Researcher: How does a small protein cover exposed aromatic rings while also accommodating the positive charges beside them? That is the problem posed by a helical site, rich in tryptophan and arginine, on an HMA domain-containing protein from Magnetospirillum.

The target is: MTHAPLPRRLILALDSAADPTTLARVAAIAGIAEISPNDDGRRVTLSYDLNRATLGELEPLLTAAGLVLSRRRLHRWRRGWAAFQDDNIRSNTRLRHQCCCTPPDQR

The starting minibinder is: MDEYQEWIRRRIKPDENPEFMREIQRALENEDVEQLERLLYRYLKPDDDEDVAMIKRIVRDLAED

Here is the predicted structure of the unmutated complex.
């Protein structure tokens, strides 16, 4: 029972650069397709499948793997906004796939 | 920080405003707090001093770091 992934890609700011061991641990987390450090090592691009995980579910796993996520208020707010958006996207997708029809007045 | 996003959620429904959600995310990705402020005024259309004060407080808190 495999269905198409629901891809999500975000840029995460870091307070310190992640070493290759940390990146390998993150890449092994269920739902993550890819993690790539960019530019000066203070950002990573995270690709994941919303059908398997949202950012809100992934964030504690990222921290446990050794990612040092930025503590700046703007960056924390950005992650919170993205997690909120992830929840909305996944919930709306699951509702549409479950119903497959316009529910009338079934009460 | 959750209280600010909850305040926004009470005033604008994400499912009905996908452009707002995308534009806010883009402003955050660009770290453009001025654009974030413009988007909040444009979409929330504050009509009293308390709403304007809340938007200014959100912007100030995000800009302090």

Modeller: All the structures and binding changes here come from computation, not experiment. The binder's first two helices cover target W77, W81 and F84, while a loop and its C-terminal end meet target R72 through H75. Mutations are always in the binder, and residues numbered above 65 are always the target's. Each mutant is compared with the parent, the best design so far.

Researcher: Binder E29 grazes target R78, and L62, in helix 4, rests against R73 and W77. Should E29R with L62P be avoided?

Modeller: Yes, predicted binding drops sharply, and no reliable bound arrangement emerges. Proline may disrupt the helix, and arginine may repel R78, but their effects cannot be separated.

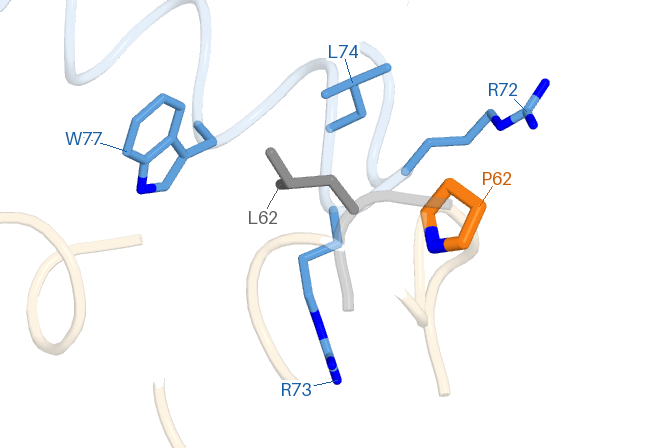
L62P beside target R72, R73, L74 and W77, with the old side chain gray, the new one orange and target residues blue. Dashes in these pictures mark polar contacts in a single prediction; only those that persist from model to model count as bonds in the text.

Researcher: I8, in helix 1, touches both target tryptophans. Loop residue E31 forms a salt bridge with R72, hydrogen-bonds to H75 and touches L74. Is binding lost with I8V and E31Q?

Modeller: No, it is predicted to be preserved, and the parent stays. Valine keeps only W81 and glutamine only L74. New hydrogen bonds, from binder D2 to W77 and Q5 to the W81 backbone, may compensate.

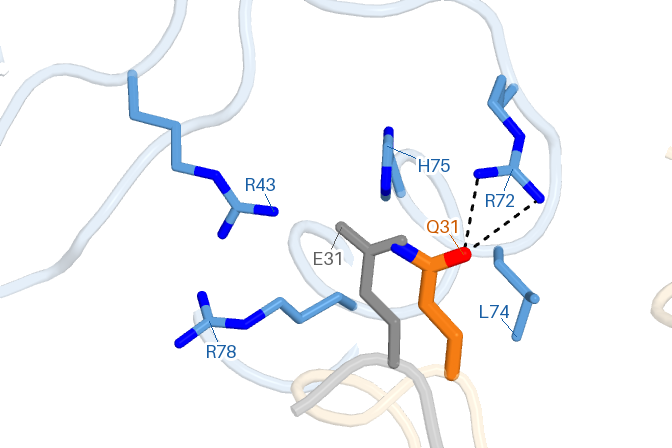
E31Q near target R72, L74, H75 and R78.

Researcher: In helix 2, F20 touches W81, while L28 lies against W77, R78 and W81 and makes a backbone hydrogen bond to R78. Does F20K with L28Y improve binding, or is it a liability?

Modeller: It is a severe predicted liability, with no dependable model of the complex. Putting a charge and a bulkier ring into this hydrophobic cluster probably disturbs its packing.

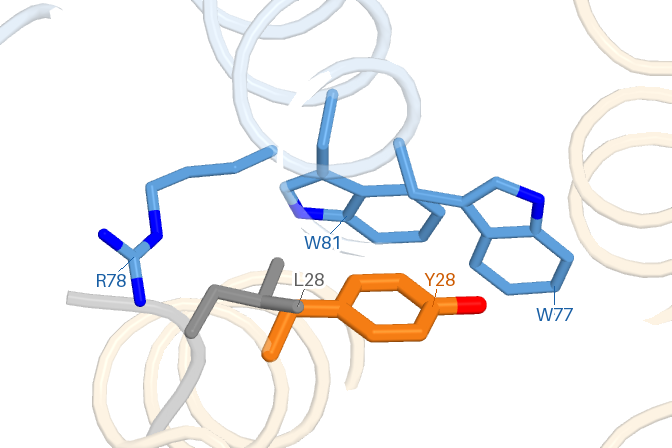
L28Y with target W77, R78 and W81.

Researcher: Y4, in helix 1, only brushes W77, and E31 pairs with R72. What is the expected outcome of Y4F with E31K?

Modeller: Probably much weaker binding. F4 settles against W77, but K31, though still touching L74, puts a positive charge near R72. Repulsion plausibly outweighs the added packing.

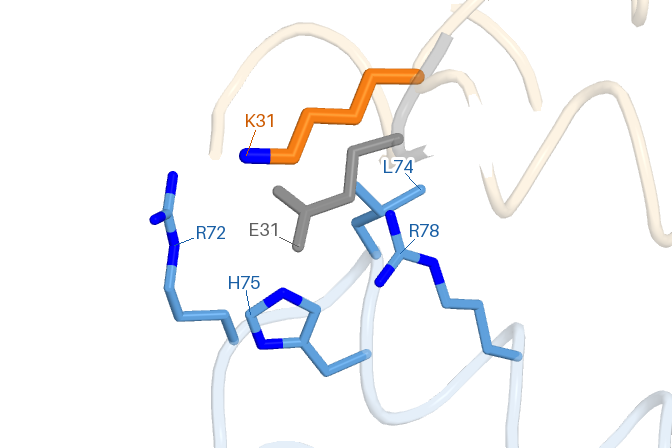
E31K beside target R72, L74, H75 and R78.

Researcher: I24, in helix 2, contacts W81, and Y4 still just reaches W77. Is Y4Q with I24V favourable?

Modeller: Yes, it is predicted to be favourable, and this mutant becomes the parent. Q4 hydrogen-bonds to W77, V24 retains W81, and binder Q5 gains contact with G80 and a hydrogen bond to the W81 backbone. Smaller side chains may let the helices seat better, though neither mutation can take sole credit.

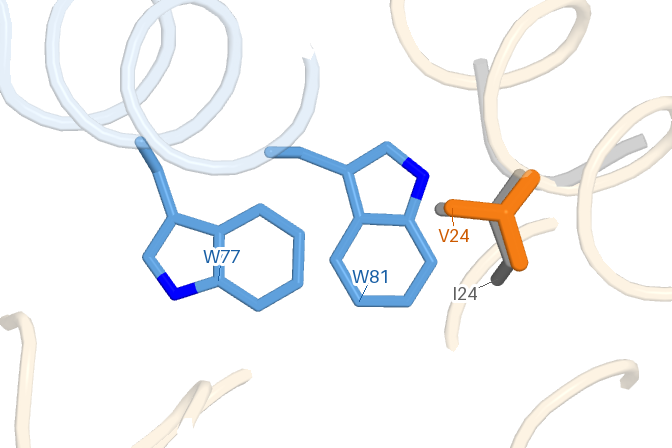
I24V with target W77 and W81.

Researcher: In this parent, E31 bridges both R72 and R78, while loop residue E16 has no lasting target contact. Does E16A with E31L compromise binding?

Modeller: Yes, heavily, in the prediction. A16 remains uninvolved, and L31 keeps L74 but loses both salt bridges and the H75 hydrogen bond. Binder E64 also loses its bridge to R73. Since glutamine is tolerated at 31 in the earlier mutant, the trouble may be a nonpolar group among polar neighbours.

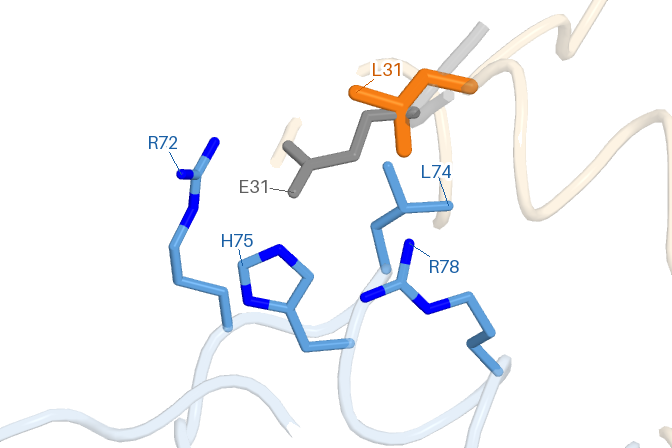
E31L near target R72, L74, H75 and R78.

Researcher: Terminal D65 touches and hydrogen-bonds with R72 and R73, next to the patch E31 holds. Should E31F with D65A be avoided?

Modeller: Yes, computed binding falls steeply. F31 lies against target R43, L74 and H75 without glutamate's polar bonds, and A65 has no steady contact. Added hydrophobic contact apparently cannot replace what is lost around R72.

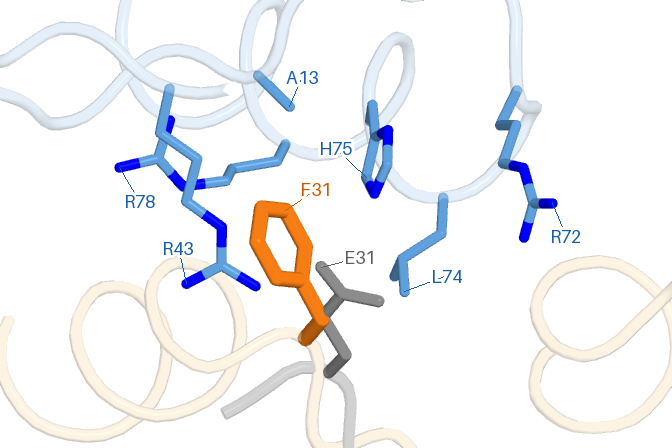
E31F among target R43, R72, L74, H75 and R78.

Researcher: Q5, in helix 1, touches W77, G80 and W81 and hydrogen-bonds to both tryptophans' backbones. Loop residue N17 has no stable target partner. Is binding lost with Q5Y and N17M?

Modeller: Yes, predicted binding declines greatly. Y5 keeps those contacts and adds F84, while M17 stays off the target. Elsewhere, binder P14 leaves F84, and the hydrogen bonds from D15 to N92 and L28 to R78 disappear. The larger ring may displace the binder.

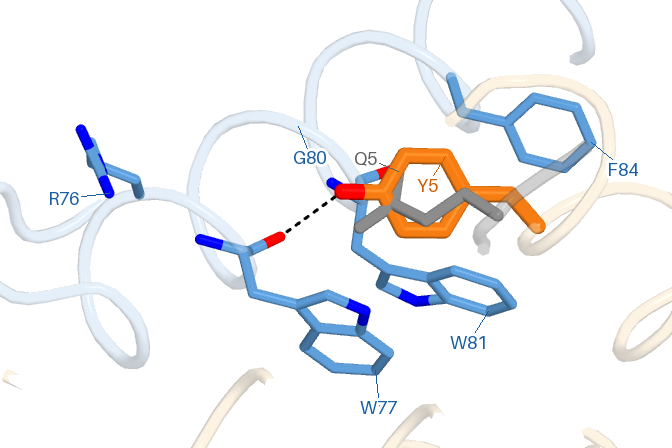
Q5Y with target W77, G80, W81 and F84.

Researcher: V24 touches W81, and L28 sits against W77, R78 and W81. Does V24I with L28Y improve binding, or is it a liability?

Modeller: It is modelled as a major liability. Y28 adds L74 and a hydrogen bond to W81, but I24 loses target contact and binder Q4 loses its bond to W77. Isoleucine reaches W81 in the starting design, so the tyrosine may be wedging the surfaces apart.

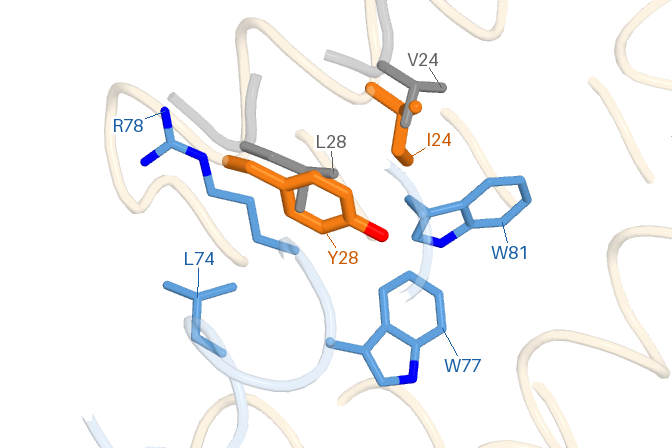
L28Y and V24I beside target L74, W77, R78 and W81.

Researcher: R9, in helix 1, leans on F84, and L62 now touches L74 and W77. What should we expect from R9D with L62V?

Modeller: Probably greatly diminished binding. Both positions keep their partners, but Q5 loses its W81 backbone bond and E31 its R78 bridge. Aspartate and valine both favour helices less than the residues they replace, which might contribute.

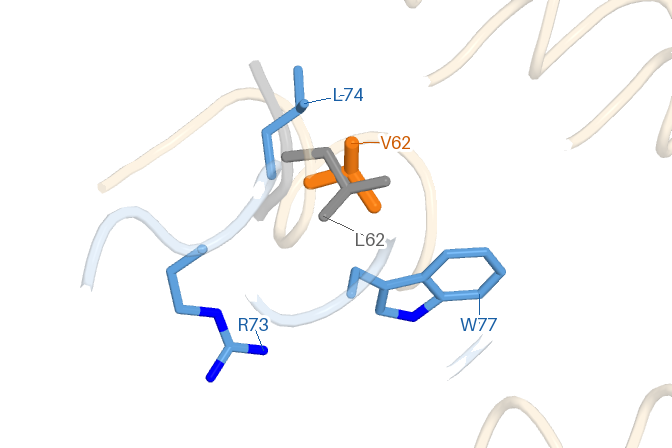
L62V near target R73, L74 and W77.

Researcher: Beyond R9's contact with F84, loop residue D15 hydrogen-bonds to N92. Is R9E with D15G a favourable change?

Modeller: No, it is predicted to be unfavourable. E9 still meets F84, but G15 scarcely reaches N92, and binder E64 loses its R73 bridge. A more flexible loop or an acid at position 9 could be responsible.

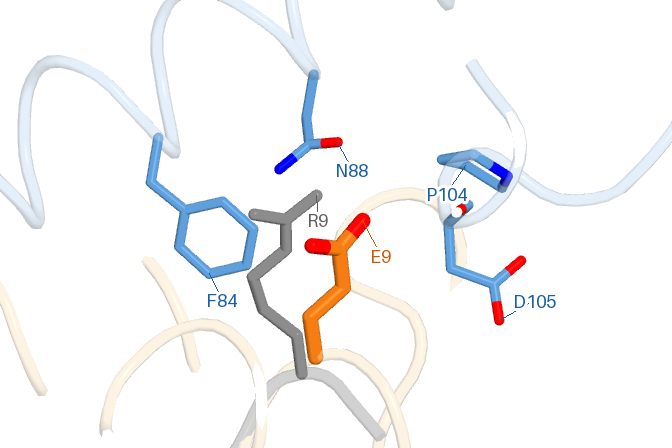
R9E with target F84 and N88.

Researcher: M21, in helix 2, spans W81, F84 and Q85, while D61, in helix 4, skims R73. Does M21A with D61E compromise binding relative to the parent?

Modeller: No, it roughly matches the parent in the prediction, and is not carried forward. A21 keeps only Q85, and E61 remains marginal. The contacts do not explain why losing that aromatic packing costs so little.

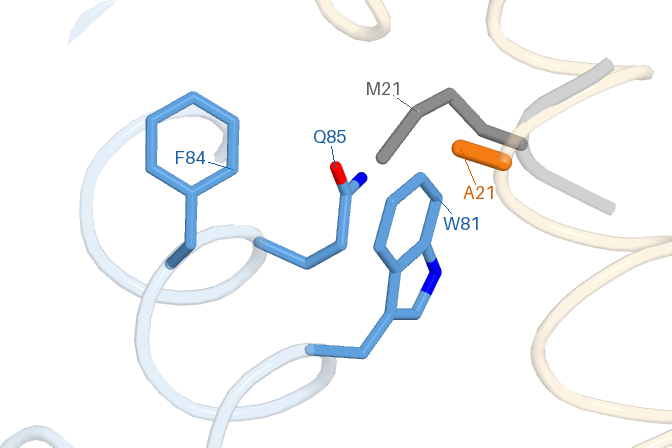
M21A beside target W81, F84 and Q85.

Researcher: D15 bonds to N92, and L28 combines tryptophan packing with its backbone bond to R78. Should D15Q with L28F be avoided?

Modeller: Yes, modelled binding drops a long way. Q15 only brushes N88. F28 adds L74 but loses the backbone bond, and E31 no longer bridges R78. As with tyrosine, a ring at 28 may be too bulky, although D15Q could share the blame.

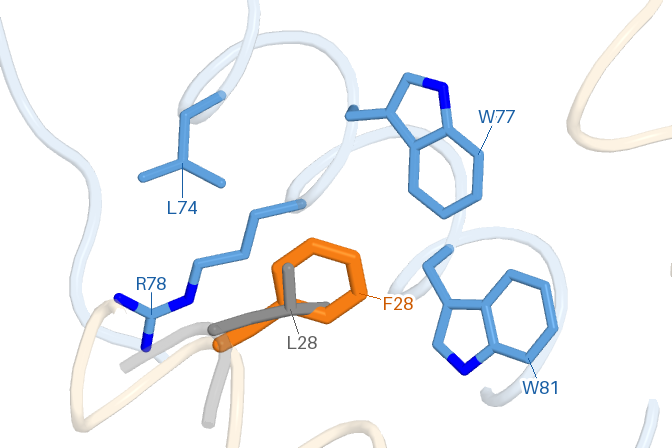
L28F with target L74, W77, R78 and W81.

Researcher: I8 contacts W77 and W81, and its neighbour R9 contacts F84. Is binding lost with I8V and R9Q?

Modeller: No, predicted binding improves, making this the new parent. Both positions keep their partners, binder I12 reaches F84, and M21 gains a backbone hydrogen bond to W81, although Q4's bond to W77 and E31's bridge to R78 go. The pair may refine the fit. I8V brings no net gain alongside E31Q, but that does not isolate R9Q.

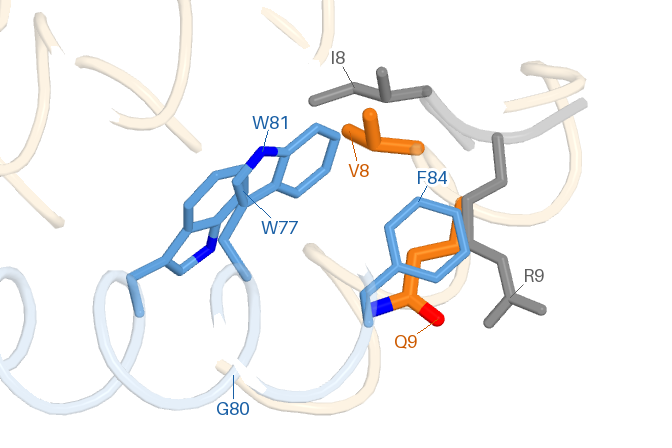
I8V and R9Q near target W77, G80, W81 and F84.

Researcher: L28 still touches both tryptophans and bonds to R78, which E29 hardly reaches. Does L28I with E29Q improve binding, or is it a liability?

Modeller: It is a predicted liability. Q29 stays peripheral, while I28 adds L74 but loses the backbone bond, and binder V8 leaves W77. Isoleucine branches closer to the backbone than leucine, so shape may matter even at equal size.

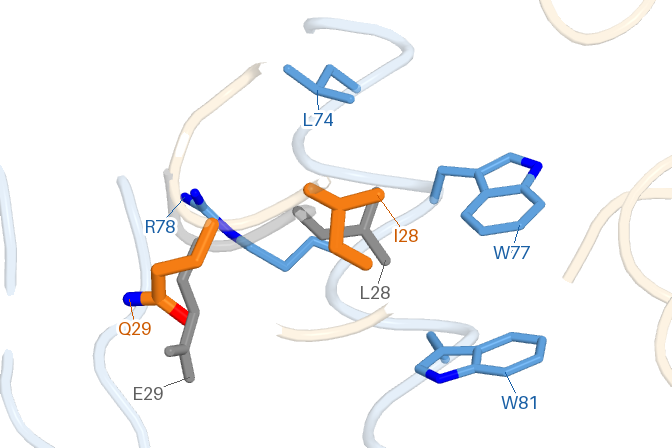
L28I and E29Q beside target L74, W77, R78 and W81.

Researcher: D61 now touches R73 and forms a salt bridge with it, while E29 grazes R78. What is the expected outcome of E29Q with D61F?

Modeller: Probably unchanged binding, so the parent stays. F61 lies against R73 and makes a backbone hydrogen bond, perhaps offsetting the lost bridge. Q29 again hardly meets R78, and its tolerance here points to L28I as the likelier problem in the previous mutant.

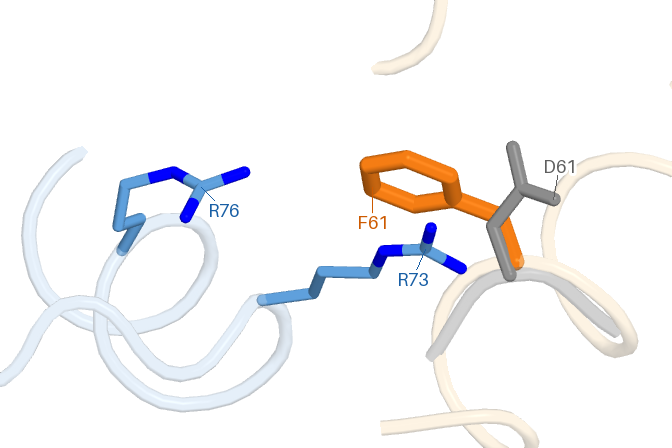
D61F with target R73 and R76.

Researcher: At the binder's N-terminus, M1 now has no steady target contact, and V24 rests on W81. Is M1F with V24H favourable?

Modeller: No, it is computed to be strongly unfavourable. F1 reaches R73, R76 and W77, and H24 keeps W81 while hydrogen-bonding to W77. However, Q5 and M21 lose their bonds to W81, and I12 leaves F84. A larger, polar side chain at 24 may upset the fit around the tryptophans.

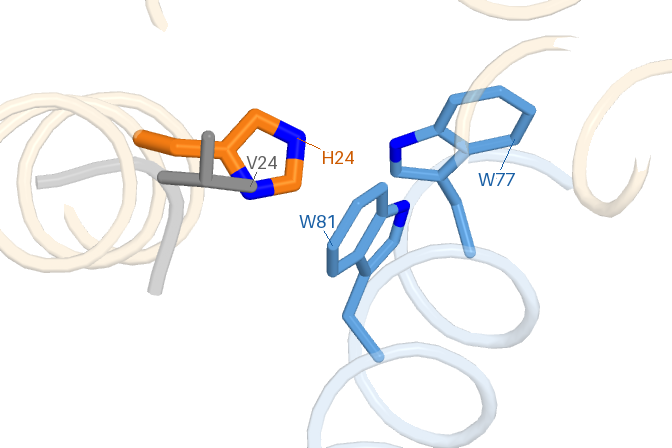
V24H near target W77 and W81.

Researcher: Q25, in helix 2, lightly brushes R78, W81, A82 and Q85. D65 bridges R72 and bonds to the R73 and L74 backbones. Does Q25M with D65A compromise binding?

Modeller: No, predicted binding is about level with the parent, which is retained. M25 nestles against W81 and A82, while A65 nearly lets go. That packing, and new bonds from binder D2 to R73 and W77, may compensate. This also suggests E31F is the greater burden in the earlier D65A mutant.

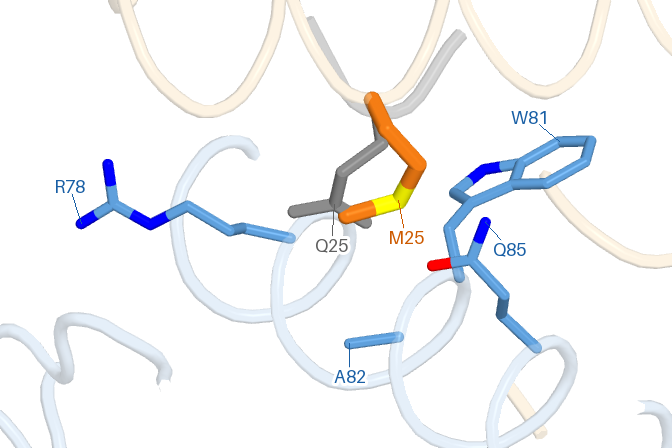
Q25M beside target R78, W81, A82 and Q85.

Researcher: Which design is best overall?

Modeller: The one carrying Y4Q, I8V, R9Q and I24V. It is predicted to bind far better than the start, with a confidently modelled interface.

Its sequence is: MDEQQEWVQRRIKPDENPEFMREVQRALENEDVEQLERLLYRYLKPDDDEDVAMIKRIVRDLAED

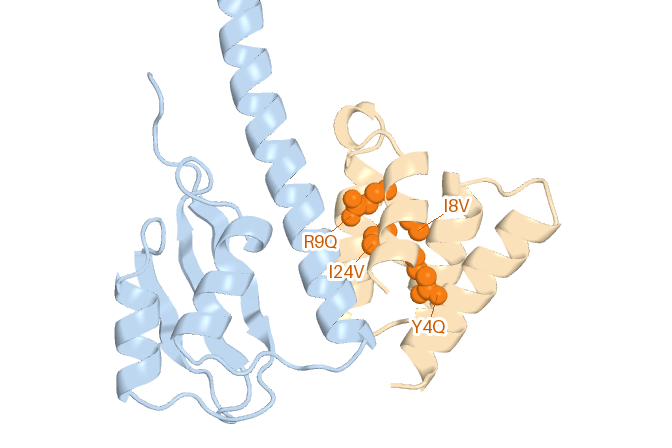
The final complex, with the target pale blue, the binder pale orange and side chains that differ from the start as orange spheres.

Researcher: What does this target want from a binder?

Modeller: The predictions favour a closely fitted hydrophobic surface over target W77 and W81, with compact V8 and V24 and leucine at 28, supported by binder F20, L36, I58 and L62. Glutamine at 5 bonds to the target backbone, while Q9, I12 and P14 cover F84. Near R72 and H75, they favour glutamate at 31, with glutamine tolerated. Binder positions 21, 61 and 65 appear more forgiving.

Because the mutations come in pairs, individual warnings remain inferences. The predictions disfavour rings or isoleucine at 28, positive or hydrophobic residues at 31, tyrosine at 5, histidine at 24, acids at 9, and proline or valine at 62. Extra contacts from a bigger side chain seem to help little when they cost the fit elsewhere.